Designing a minibinder against Capnocytophaga deoxynucleoside kinase

A phenylalanine near the end of a helix was the most distinctive residue of this site on Capnocytophaga deoxynucleoside kinase. A tyrosine lay one turn away, with polar and charged side chains around the pair. All structures and outcomes here were computed, not measured: binding effects were predicted by scoring modelled interfaces.

Target sequence, possibly one domain of the enzyme: MEEFVKVVEQILYMENFNTEVTADLKQKFAQLYAAYGANVPEKYRSDVNRMANKYVGVNVNAFSY

Starting binder, 90 residues: SREEARLVRRIVRLYSVDDDYRGALRTLAELARVLARTYPAVASVIGRVERAEPTPEGHHRAVSAVAALLPPEAQRRMHALFVEAVAETS

The two are predicted to dock like this:
Amino acid sequence: MEEFVKVVEQILYMENFNTEVTADLKQKFAQLYAAYGANVPEKYRSDVNRMANKYVGVNVNAFSY
Amino acid sequence: SREEARLVRRIVRLYSVDDDYRGALRTLAELARVLARTYPAVASVIGRVERAEPTPEGHHRAVSAVAALLPPEAQRRMHALFVEAVAETS
């Protein structure tokens, strides 16, 4: 979980400063999201859902199948 | 600069470890004042940073507002400082 939160925060600051998120970091997010995404602390919930949609292609709170 | 790096580390610790979003915003306003010495346009958002909601969303909106007034070189430098600070936080 701590590693996942650090990856989320790194991605947030990359986005804040208009920096392209690297392929390696996207892949690391996807792996950790599969393991921890359901149990992420509430302060990160919205951002994690958005990142899952953007970088993993998962439609959270939309038209899930 | 060392002053910028020190302030960035403090912002990240307040936000990530202490969940002190008001303290993180106050420190971001200090950083904005430092940046305004070189990039005067940044001064125009200091009040907005100080009045931002003390929430995770308010923090990142305030960071983005400061970033938007920096030239690309400064954006890259500040990005590097924030990411390094996150990596240093345990």

In the starting model, binder helices 4 and 5 covered the target's Tyr13 and Phe17, and the binder's tail reached the target's Lys6. Binder helix 1 and the following loop met the target's Glu9 and Lys43. Each step introduced mutations into the template, meaning the best design up to that point, and was compared with it. All mutations were in the binder.

Step 1. T89M left the ranking about unchanged. The binder's Thr89, in the tail, had hydrogen-bonded to the target's Lys6 through the backbone, an interaction that needs no particular side chain. That may explain the tolerance, although the variant could not be placed reliably on the target. The template was kept.

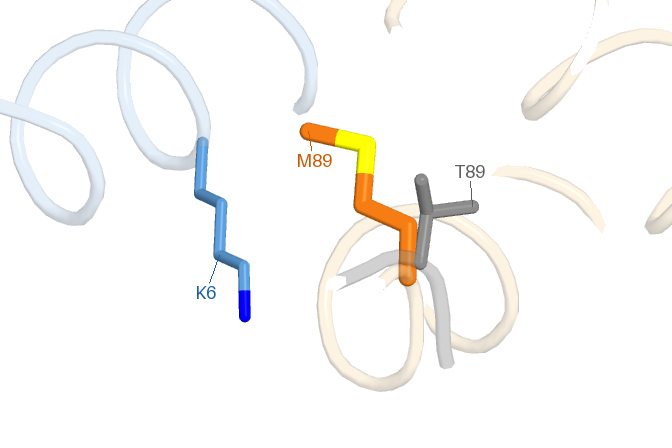
T89M beside the target's Lys6, with the old side chain in gray, the new one in orange and target residues in blue. Here and below, any dashes link polar atoms that lie close in one sampled model; the text follows the consensus of the predictions, so the two can differ.

Step 2. Q75W with T89Y ranked worse. The binder's Gln75, in helix 5, had only grazed the target's Phe17 and Asn18, while Thr89 held the backbone bond to the target's Lys6. Large aromatic rings may have been hard to fit at these margins, but the binding geometry was uncertain and neither mutation could be singled out. Both were dropped.

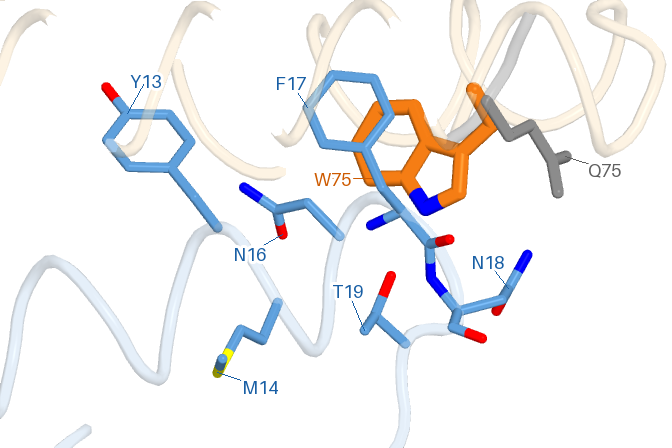
Q75W laid onto the template's pose, near target residues including Phe17, Asn18 and Thr19.

Step 3. The predicted effect of M78Q and F82Y together was negative. In binder helix 5, Met78 had packed against the target's Phe17, and Phe82 against both Tyr13 and Phe17. Each replacement brought a polar group to this hydrophobic patch, where shedding water would be costly. That explanation remained tentative without a dependable model, and the template stood.

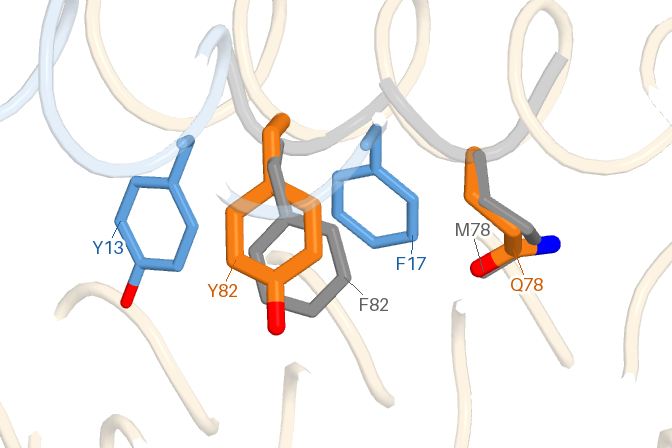
M78Q and F82Y overlaid on the template's pose, with the target's Tyr13 and Phe17.

Step 4. S64D combined with H79R came out behind in the prediction. The binder's Ser64, in helix 4, had hydrogen-bonded to the target's Asn16, and its His79, in helix 5, had rested on the target's Met14, Phe17 and Thr19. Charged groups may have suited these neutral neighbours poorly, though no trustworthy pose emerged to show it. Neither mutation was retained.

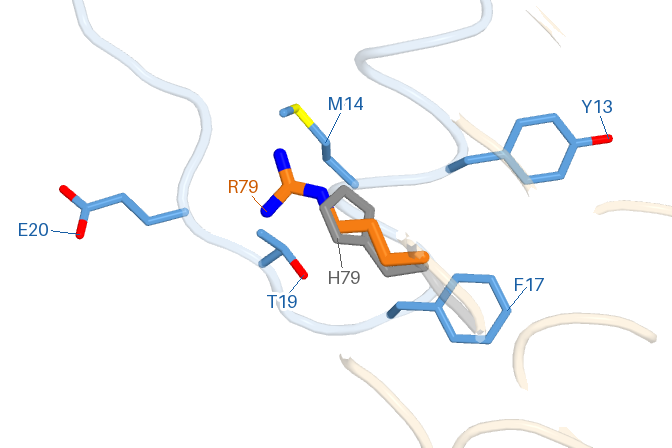
H79R superimposed on the template's pose, among target residues including Met14, Phe17 and Thr19.

Step 5. With T27G and A67G, the modelled interface improved. Binder position 27, in helix 2, had no consistent target contact before or after. In helix 4, Ala67 had packed on the target's Phe17, whereas Gly67 only brushed Asn16 and Phe17. The binder's Leu70 and Gln75 now packed on that ring, and its His79 gained a hydrogen bond to the target's Thr19, while Ser64 lost its bond to Asn16. Removing the methyl group may have let Phe17 settle among other side chains, though A67G was not tested alone. This variant became the template.

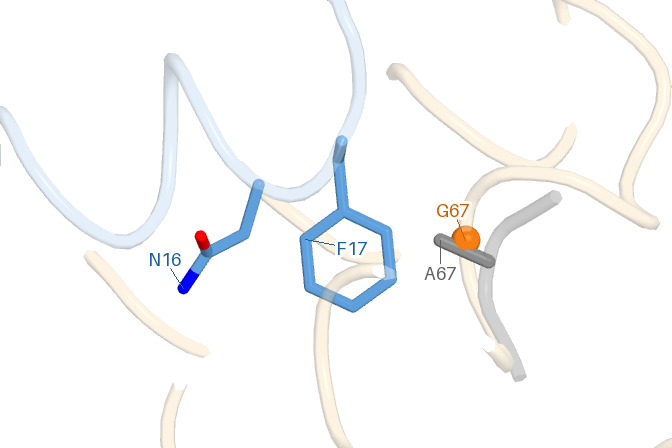
A67G next to the target's Asn16 and Phe17.

Step 6. A87R was predicted to destabilize the complex severely. The binder's Ala87, at the end of helix 5, had made a backbone hydrogen bond with the target's Lys6. A long, positive side chain could have crowded this spot or repelled the lysine, but the variant's placement was too uncertain to tell. Alanine stayed.

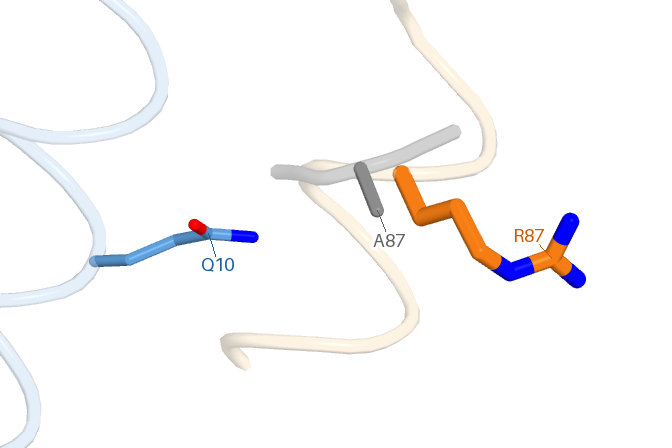
A87R laid onto the template's pose, beside the target's Gln10.

Step 7. V17R made essentially no difference to the prediction. Neither valine nor arginine at this position in binder helix 1 kept up any contact with the target, so the new charge apparently had no partner there. The mutation was not carried forward.

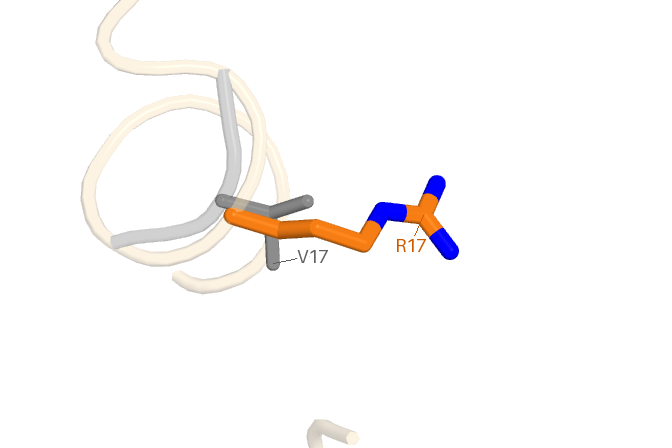
V17R in the binder, with no target residue close enough to be drawn.

Step 8. The modelled interface deteriorated with V83M and V86Y, both in binder helix 5. Met83 still packed on the target's Gln10 but lacked the valine's backbone bond to it and its contact with Met14. Tyr86 kept the target's Lys6, Glu9 and Gln10 but lost Tyr13. The binder's Tyr15 also switched from the target's Lys43 to Glu9, and its Ser16 lost the bond to Glu9, while Pro56 picked up the target's Tyr44. The larger pair seemed to disturb a fit that suited compact valines, and it was rejected.

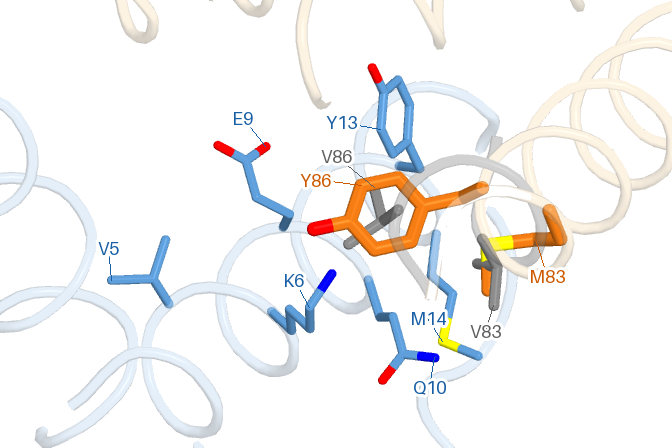
V83M and V86Y facing target residues including Lys6, Glu9, Gln10, Tyr13 and Met14.

Step 9. L70I ranked far worse. The binder's Leu70, in the loop after helix 4, had packed on the target's Phe17. Isoleucine is equally hydrophobic but branches closer to the backbone, so shape was the likely issue, although no reliable structure was available to confirm this. Leucine was retained.

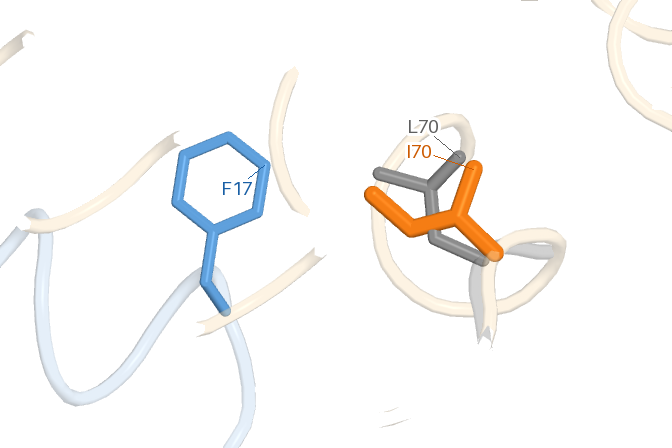
L70I overlaid on the template's pose, with the target's Phe17.

Step 10. Y15R had a strongly negative predicted effect. The binder's Tyr15, in helix 1, had packed on the target's Lys43 and formed a backbone hydrogen bond with it. An aromatic ring can lie along a lysine's hydrocarbon stem, whereas arginine brings a like charge. Repulsion was therefore plausible, though the variant's pose was unresolved. The template did not change.

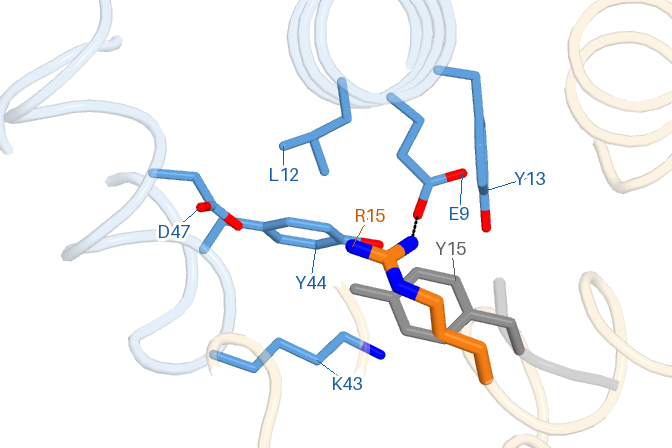
Y15R among target residues including Glu9, Lys43, Tyr44 and Asp47.

Step 11. E57R and H59F, both in binder helix 4, were together predicted to stabilize the complex. Position 57 made no lasting target contact in either form. His59 had hydrogen-bonded to the target's Tyr13, and Phe59 packed against it instead, while the binder's Val83 lost touch with the target's Met14. Nonpolar packing on the tyrosine may have been worth more than the hydrogen bond, but a contribution from the charge reversal could not be excluded. Both mutations entered the template.

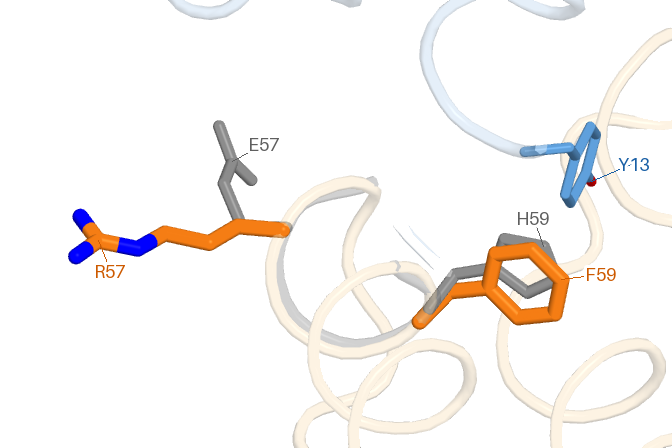
E57R and H59F, shown with the target's Tyr13.

Step 12. A87S with T89S came out level in the prediction. Both serines, near the binder's C-terminus, preserved the backbone bonds to the target's Lys6, and Ser87 added a hydrogen bond to the target's Gln10. A bond at the interface edge competes with water, which may be why no benefit appeared. The pair was not adopted.

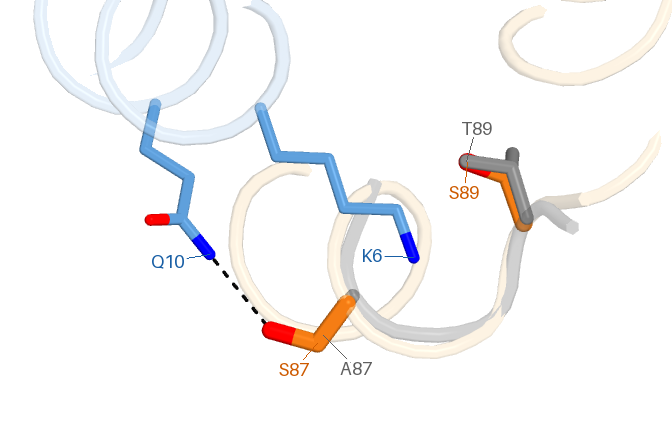
A87S and T89S near the target's Lys6 and Gln10.

Step 13. The variant carrying Y21M and P56G ranked worse. The binder's Tyr21, in helix 2, and Pro56, in helix 4, had both packed on the target's Lys43, which their replacements scarcely reached. The binder's Tyr15 gained contact with the target's Tyr44, but Ala87 lost its backbone bond to the target's Lys6. Trading rigid rings for flexible residues probably loosened the cradle around Lys43. Both mutations were discarded.

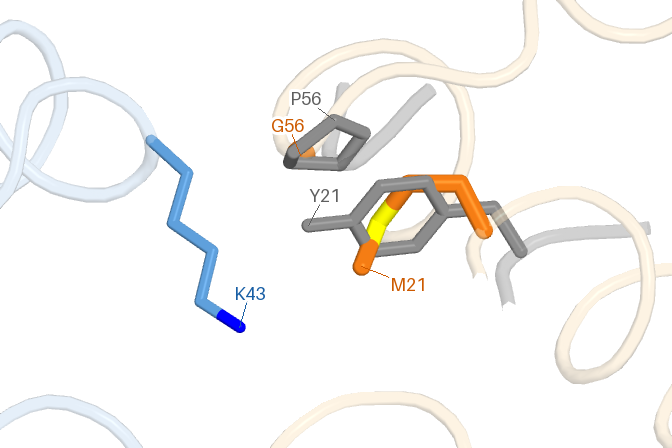
Y21M and P56G around the target's Lys43.

Step 14. H79A came out far ahead in the prediction. The binder's His79 had packed on the target's Met14, Phe17 and Thr19, with a hydrogen bond to Thr19. Ala79 kept only the packing on Phe17 and Thr19, while the binder's Val83 regained Met14. The lost hydrogen bond was evidently dispensable, and a small nonpolar residue probably let helix 5 sit more comfortably. This reading also fitted the poor result of the arginine-containing pair in step 4. H79A joined the template.

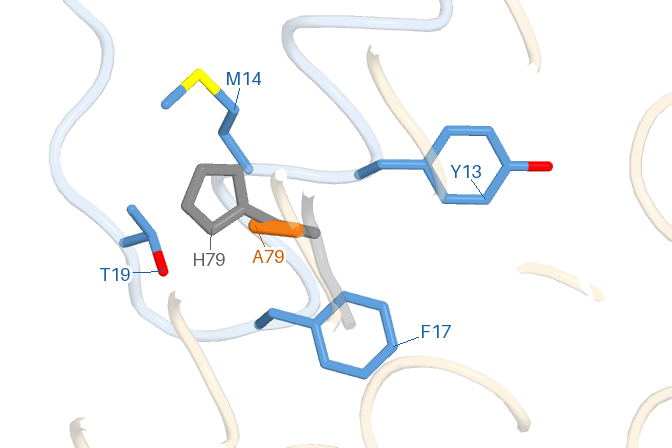
H79A facing the target's Tyr13, Met14, Phe17 and Thr19.

Step 15. The predicted effect of M78I was neutral. Isoleucine packed on the target's Phe17 as methionine had, although the binder's Ala79 lost contact with the target's Thr19. This position seemed to accept either hydrophobic shape, and the template kept methionine.

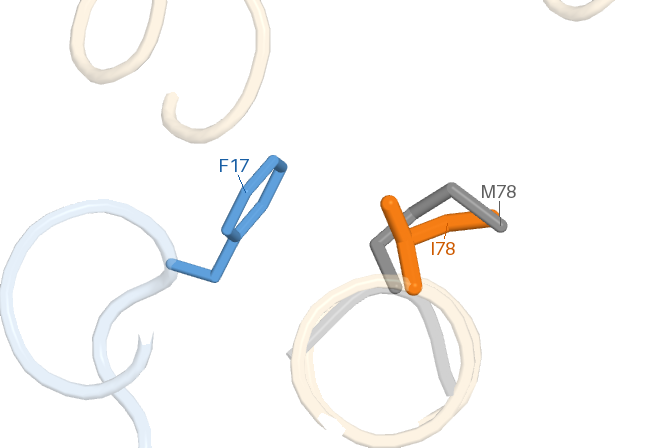
M78I beside the target's Phe17.

Step 16. T38E together with M78I again ranked about the same as the template. The binder's Ile78 packed on the target's Phe17, and its Ala79 lost Thr19, as before. Position 38, in binder helix 2, had no sustained target contact with either side chain, consistent with T38E adding nothing. Neither mutation was kept.

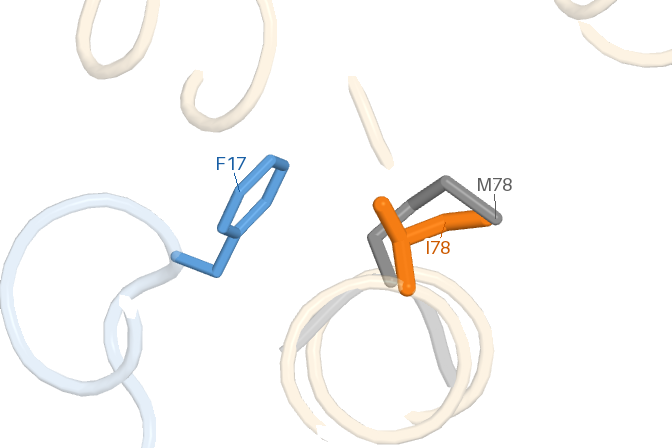
M78I in the double mutant, with the target's Phe17.

Step 17. With G67T and F82Y, the modelled interface deteriorated sharply. Unlike the glycine, the binder's Thr67 packed on the target's Asn16 and Phe17 and hydrogen-bonded to the Asn16 backbone. Tyr82 kept the contacts of Phe82 with the target's Tyr13 and Phe17. Elsewhere in the binder, Leu70 lost Phe17, Val63 lost Tyr13, and Ser64 exchanged packing on Asn16 for a hydrogen bond. Threonine may have wedged the surfaces apart, but F82Y had also been in the unfavorable pair of step 3, so the cause remained ambiguous. The template stood.

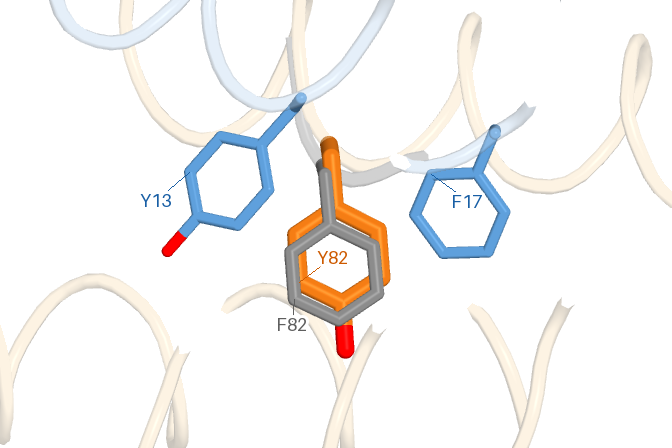
F82Y against the target's Tyr13 and Phe17.

Step 18. H60Y with L70W was predicted to destabilize the complex. In binder helix 4, Tyr60 still packed on the target's Leu12 and Tyr13, but replaced the histidine's hydrogen bond to Asn16 with packing. Trp70 stayed on the target's Phe17. The binder's Arg76 gained the target's Thr19, while its Tyr15 and Tyr21 both lost the target's Lys43. The larger rings may have shifted the binder away from that lysine, and neither was retained.

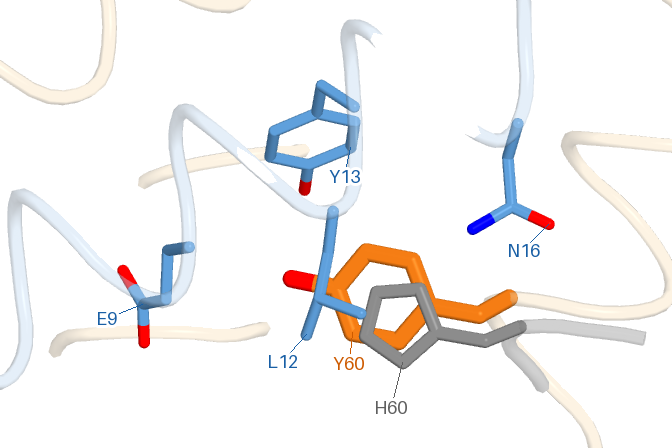
H60Y with the target's Glu9, Leu12, Tyr13 and Asn16.

The best design overall was the template from step 14, carrying T27G, E57R, H59F, A67G and H79A. It ranked far better than the starting binder, and its interface was predicted with confidence.

Final binder: SREEARLVRRIVRLYSVDDDYRGALRGLAELARVLARTYPAVASVIGRVERAEPTPRGFHRAVSAVGALLPPEAQRRMAALFVEAVAETS

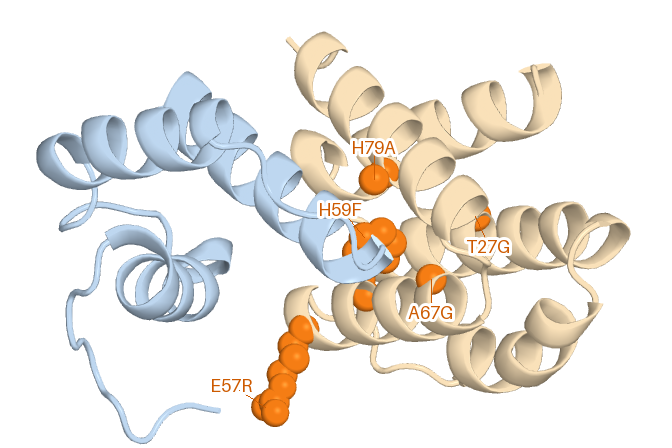
The whole final complex, with the target in pale blue, the binder in pale orange and side chains that differ from the start as orange spheres.

The predictions favored a close, largely nonpolar fit around the target's Tyr13 and Phe17. In the best design, the binder's Val12, Phe59, His60 and Val86 covered Tyr13, its Leu70, Gln75, Met78 and Ala79 surrounded Phe17, and its Val63 and Phe82 spanned both rings. The clearest single-mutation preferences at this patch were alanine over histidine at 79 and leucine over isoleucine at 70, while 78 accepted methionine or isoleucine. Glycine at 67 and phenylalanine at 59 were favored too, though each arrived with a second mutation.

Around that core, the favored binder held the target's Lys43 with Tyr15, Tyr21, Pro56 and a salt bridge from Asp19. Its Ser16 hydrogen-bonded to the target's Glu9 and its His60 to the target's Asn16. Compact valines at 83 and 86 lay along the target's helix, and small residues at 87 and 89 made backbone bonds to the target's Lys6.

The predictions argued most clearly against arginine at binder positions 15 and 87, both near target lysines. On the weaker evidence of paired mutations, they also disfavored polar replacements at 78 and 82, added bulk at 60, 67, 70, 83 and 86, and loss of the rings at 21 and 56. Across these models, leaving room for snug packing appeared to count for more than adding hydrogen bonds.